# Antibody Fv substitutions against a bacterial restriction endonuclease

The site on this bacterial restriction endonuclease mixes acidic and basic side chains with exposed nonpolar and aromatic groups. A binder has to cover the nonpolar surface while finding polar partners for the charges it shields from water. Here the binder is an antibody Fv, and each step compares a variant with the current lead. All complexes are computer models, so structures and binding outcomes alike are predicted rather than measured.

Target sequence: MKFVTSFKIGQVVSNNDIVSEFKVGNMGGMRRSLTTGTLVIIADHTKSLYDDKYYNQEIHYTGMGKYGDQVLKSQNRTLAESNTNGVEVHLFEVFEPKKYTYQGIVKLVDEPYQEVQKDENKIPRKVWIFPLKKIQYIEEK

Starting Fv: VH: QVQLVQSGAEVKKPGASVKVSCKAFGYTFTLHYIHWVRQAPGQGLEWVGWIFFAFGTARYAQKFQGRVTMTRDTSISTAYMELSRLRSDDTAVYYCARLQRLGRGSVIYYWGQGTMVTVSS VL: DIQMTQSPSSVSASVGDRVTIACQASQSVDDYLNWYQQRPGKAPQLLIYKASNLASGVPSRFSGSGSGTDFTLTINSLQPEDFATYYCQQYEDMRYTFGGGTKLEIK

Numbering is sequential along each chain and follows no antibody scheme. Binder residues are marked heavy or light, and all others belong to the target.

## Light Y to N at position 91

Substituting Y to N at position 91 in CDR-L3 weakens predicted binding. Light Y91 rests against target D110, whereas the shorter asparagine only grazes V109. The loss of aromatic coverage over this target loop is the likely cost.

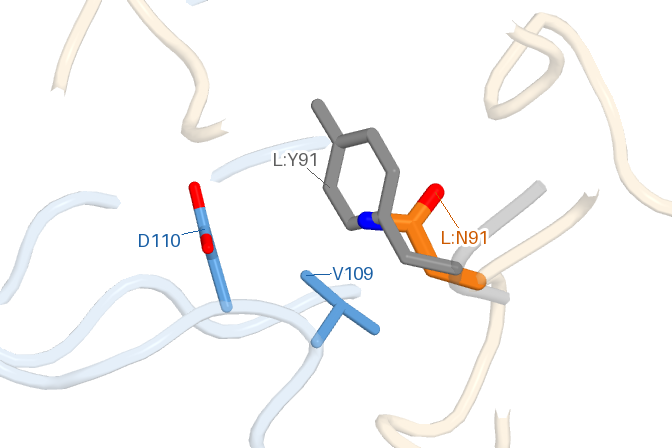
Light Y to N at position 91, with the old side chain gray, the new one orange, and target V109 and D110 blue. Dashes in these pictures mark polar contacts in a single prediction; the text counts only contacts that most of the models share.

## Heavy R to I at position 104 and light E to Y at position 92

This step combines heavy R to I at position 104 with light E to Y at position 92, and the variant ranks far lower. Heavy I104, in CDR-H3, keeps the contact with target Y55 and adds H60. Light Y92 trades a salt bridge with K133 for packing against I138 and a hydrogen bond to its backbone. Elsewhere, heavy S106 loses its hydrogen bonds to D110. The decline cannot be assigned to either substitution alone.

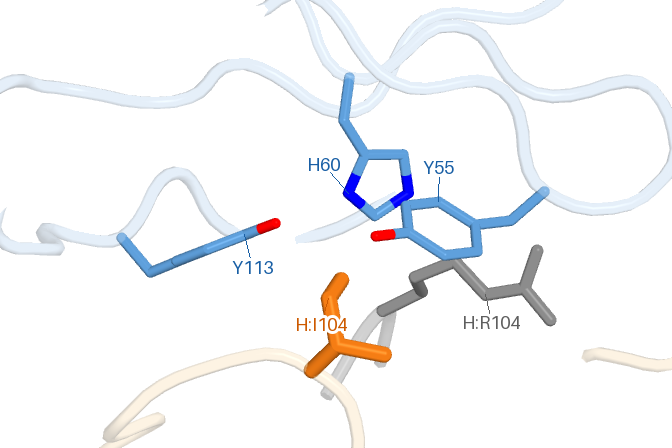
Heavy R to I at position 104 near target Y55, H60 and Y113, with the old binder overlaid on the new pose.

## Heavy S to D at position 106

Predicted affinity falls sharply with S to D at position 106 in CDR-H3. Heavy S106 hydrogen-bonds to target D110 through both backbone and side chain. The variant cannot be placed reliably, but repulsion between neighboring carboxylates is a plausible cause.

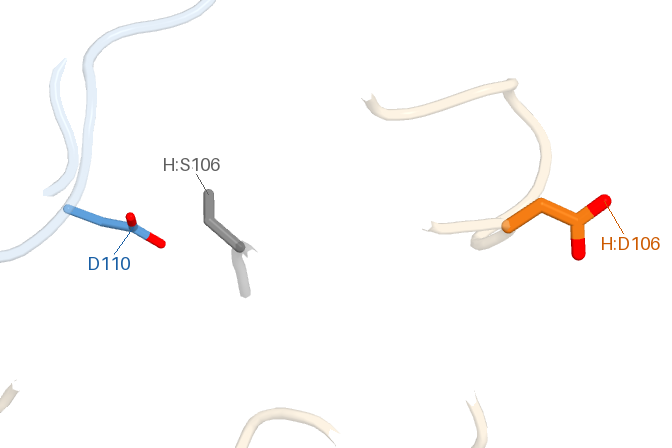
Heavy S to D at position 106, overlaid on the earlier pose beside target D110.

## Light D to I at position 31

With D to I at position 31 in CDR-L1, predicted binding is about the same. Light D31 lies near the like charge of target E58, and isoleucine removes that pairing while only brushing N56 and E58. Light K50 gains a salt bridge to D110 as heavy S106 loses its hydrogen bonds there, so the changes may cancel. The substitution is not kept.

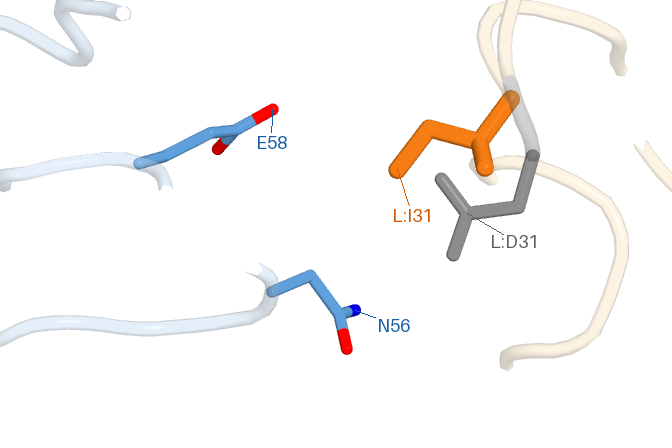
Light D to I at position 31, with target N56 and E58.

## Heavy F to Y at position 55

The modelled interaction gets much weaker after F to Y at position 55 in CDR-H2. Heavy F55 lies against target L72 and the helix residues R77 and E81. Tyrosine yields no dependable model of the complex; its added hydroxyl may be hard to fit or solvate in this patch.

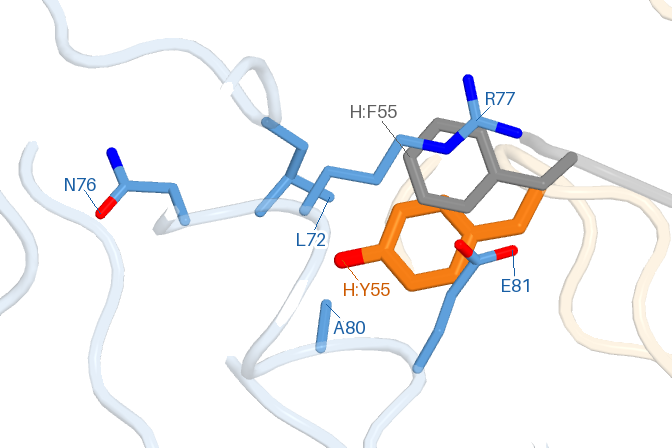
Heavy F to Y at position 55, overlaid on the earlier pose among target L72, N76, R77, A80 and E81.

## Light E to H at position 92

The ranking hardly moves with E to H at position 92 in CDR-L3. The salt bridge to target K133 disappears, and histidine makes only glancing contact with I138. That bridge appears to contribute little, perhaps because light D30 also pairs with K133. The current lead is unchanged.

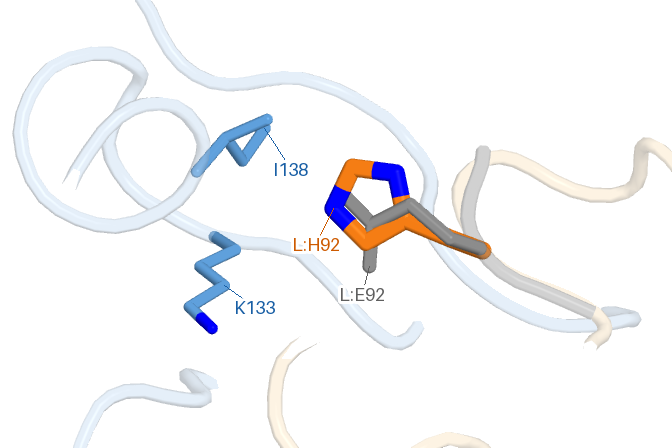
Light E to H at position 92, with target K133 and I138.

## Light Y to W at position 32

Predicted binding is far weaker for Y to W at position 32 in CDR-L1. Light Y32 hydrogen-bonds to target E58 and sits against E58, V109 and K133. The variant's contacts are uncertain, but a bulkier ring without the hydroxyl probably cannot reproduce this fit.

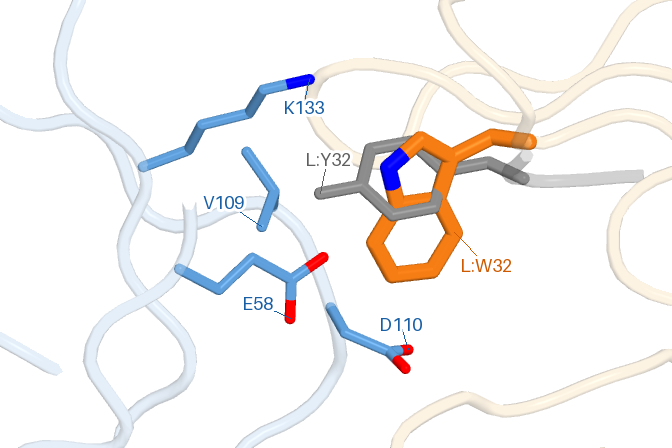
Light Y to W at position 32, with target E58, V109, D110 and K133.

## Heavy F to K at position 55 and light K to N at position 50

Together, heavy F to K at position 55 and light K to N at position 50 rank far lower. The first puts a charge where phenylalanine meets target L72, R77 and E81, and the second removes the CDR-L2 lysine that pairs with E58. Either could be costly, and the model offers no trustworthy arrangement to inspect.

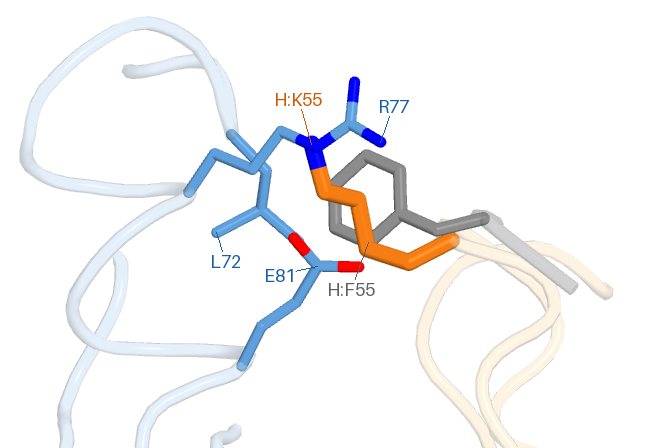
Heavy F to K at position 55, overlaid on the earlier pose near target L72, R77 and E81.

## Heavy S to R at position 106

For heavy S to R at position 106, predicted affinity falls steeply. Arginine could in principle pair with target D110, serine's hydrogen-bond partner, yet no reliable binding geometry emerges. Since both charges fare poorly here, the position seems to need a small, neutral side chain.

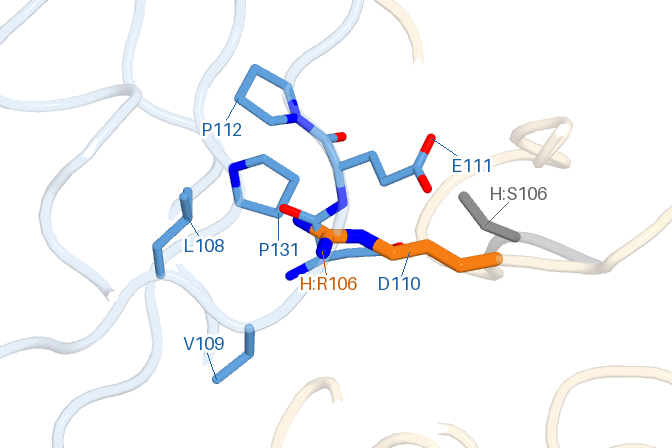
Heavy S to R at position 106, overlaid on the earlier pose with target L108 through P112 and P131.

## Heavy R to F at position 101 and light Y to F at position 32

Pairing heavy R to F at position 101 with light Y to F at position 32 makes the modelled interaction much weaker. Heavy R101, in CDR-H3, forms a salt bridge with target D110, hydrogen-bonds to the E111 backbone and leans on Y113. Phenylalanine can supply neither those polar bonds nor the one from light Y32 to E58. The new contacts are unresolved, as is each substitution's share of the loss.

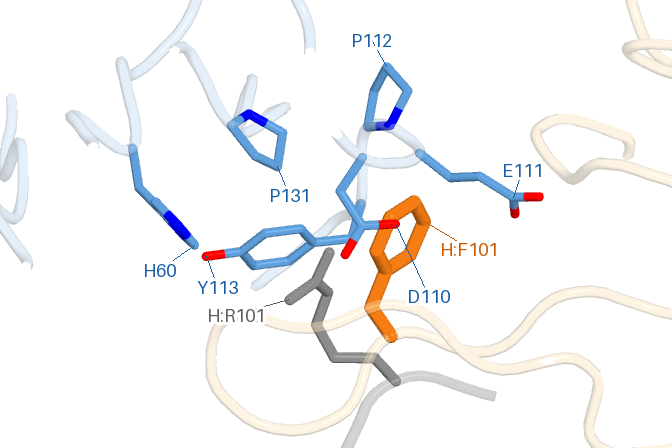
Heavy R to F at position 101, overlaid on the earlier pose with target H60, D110 through Y113, and P131.

## Light D to E at position 30

Predicted affinity holds roughly steady with D to E at position 30 in CDR-L1. The longer acid keeps the salt bridge to target K133 and adds packing against it, while light E92 loses its own bridge to that lysine. The effects may offset each other, and the starting design remains the current lead.

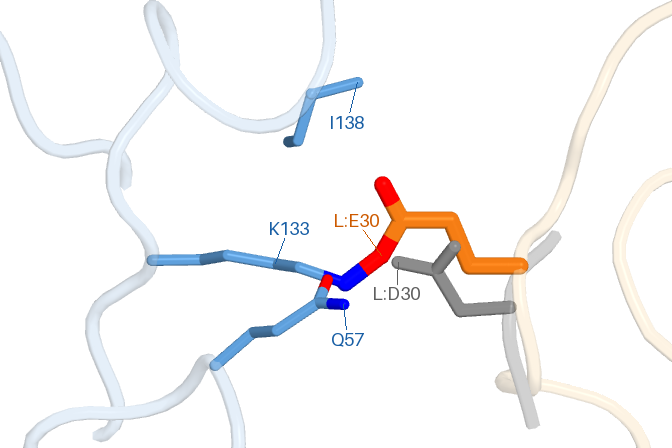
Light D to E at position 30, with target Q57, K133 and I138.

## Heavy G to T at position 105

Substituting G to T at position 105 in CDR-H3 strengthens predicted binding. Glycine scarcely reaches target D110, whereas threonine hydrogen-bonds to it. Nearby, heavy Y33 gains a backbone hydrogen bond to E111, while heavy H35 and light M94 lose contact with that residue. Light D31 also no longer sits close to E58. The gain may reflect the new bond or a better-seated, less flexible loop. This variant becomes the current lead.

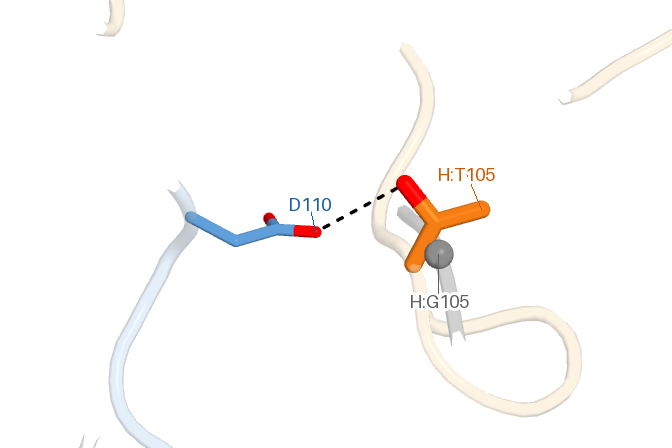
Heavy G to T at position 105, with target D110.

## Heavy R to H at position 104

The variant with heavy R to H at position 104 ranks higher and is carried forward. Histidine lies against target Y55, as arginine does, while heavy T105 loses its hydrogen bond to D110 and light M94 leaves L108. These contacts do not explain the gain, though they suggest that the threonine's hydrogen bond is dispensable.

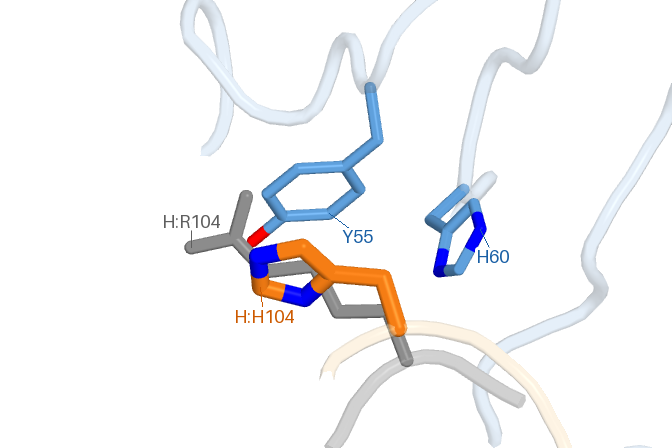
Heavy R to H at position 104, with target Y55 and H60.

## Light D to Y at position 30

Light D to Y at position 30 leaves the modelled interaction about as strong as before. Tyrosine packing replaces the salt bridge to target K133, so either kind of contact seems acceptable here. The current lead keeps its aspartate.

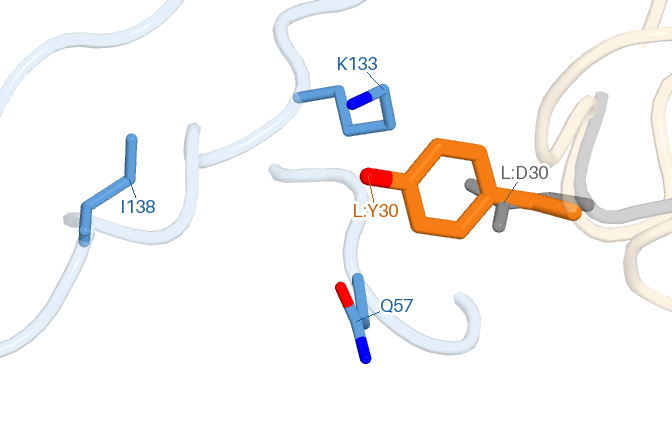
Light D to Y at position 30, with target Q57, K133 and I138.

## Heavy F to L at position 55 and light E to L at position 92

Predicted affinity rises when heavy F to L at position 55 accompanies light E to L at position 92, and both are kept. Heavy L55 preserves the contacts with target L72, R77 and E81. Light L92 exchanges a salt bridge for packing against K133 and I138.

Elsewhere, heavy L31, heavy F52 and heavy R59 gain contacts with Q114, W128 and T84, respectively. Heavy R59 loses its hydrogen bond to the N83 backbone, and light K50 its salt bridge to E58. Broader packing plausibly outweighs these polar losses, but neither leucine is tested alone.

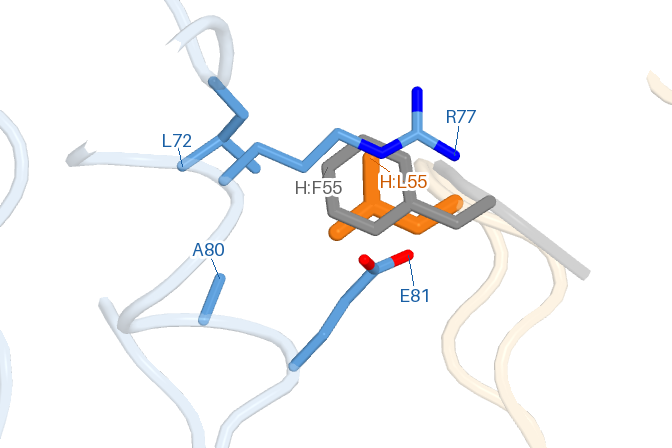
Heavy F to L at position 55, with target L72, R77, A80 and E81.

## Light Y to K at position 32

With light Y to K at position 32, predicted binding is much weaker. Lysine forms a salt bridge with target E58 but gives up the ring's packing against E58 and K133. Light L92 also loses K133, although heavy T105 regains its bond to D110. A complementary charge apparently cannot replace the tyrosine's fit.

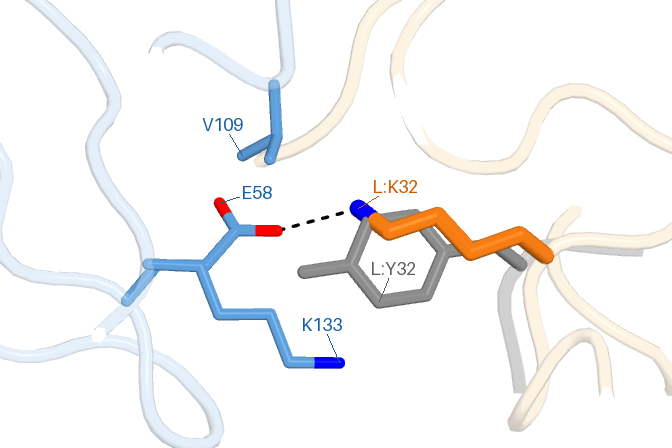
Light Y to K at position 32, with target E58, V109 and K133.

## The resulting design and what the site favors

The best design carries heavy F to L at position 55, heavy R to H at position 104, heavy G to T at position 105 and light E to L at position 92. It ranks far higher than the start, and its interface is predicted with confidence.

Final Fv: VH: QVQLVQSGAEVKKPGASVKVSCKAFGYTFTLHYIHWVRQAPGQGLEWVGWIFFALGTARYAQKFQGRVTMTRDTSISTAYMELSRLRSDDTAVYYCARLQRLGHTSVIYYWGQGTMVTVSS VL: DIQMTQSPSSVSASVGDRVTIACQASQSVDDYLNWYQQRPGKAPQLLIYKASNLASGVPSRFSGSGSGTDFTLTINSLQPEDFATYYCQQYLDMRYTFGGGTKLEIK

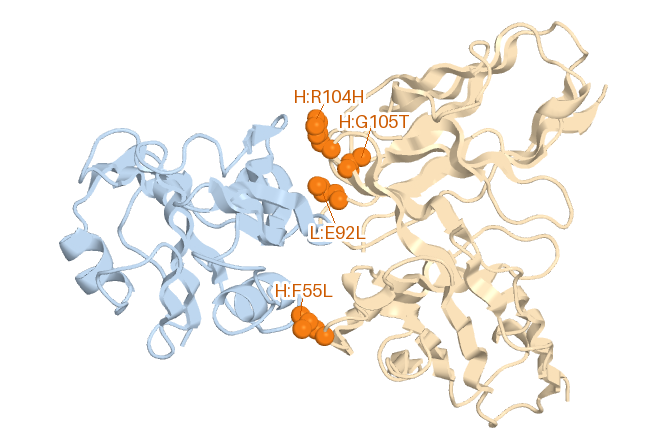
The final complex, with the target pale blue, the binder pale orange and the side chains that differ from the start as orange spheres.

The predictions favor a binder that meets the acidic D110 and E111 loop with hydrogen bonds from heavy H32, heavy Y33 and a small, neutral heavy S106. Threonine is preferred to glycine at heavy 105, and histidine to arginine at heavy 104, against target Y55. Heavy R101 covers Y113 in the final model, without its original salt bridge.

Around this loop, the models favor tyrosine at light 32, where it both bonds to E58 and packs against K133. Leucines at heavy 55 and light 92 are favored as a pair, covering the L72 patch and the K133 and I138 patch. Light positions 30 and 31 tolerate the substitutions tried.

The predictions argue against either charge at heavy 106, tyrosine at heavy 55, tryptophan or lysine at light 32, and shrinking light Y91 to asparagine. On this charged surface, close fit appears to matter more than adding salt bridges.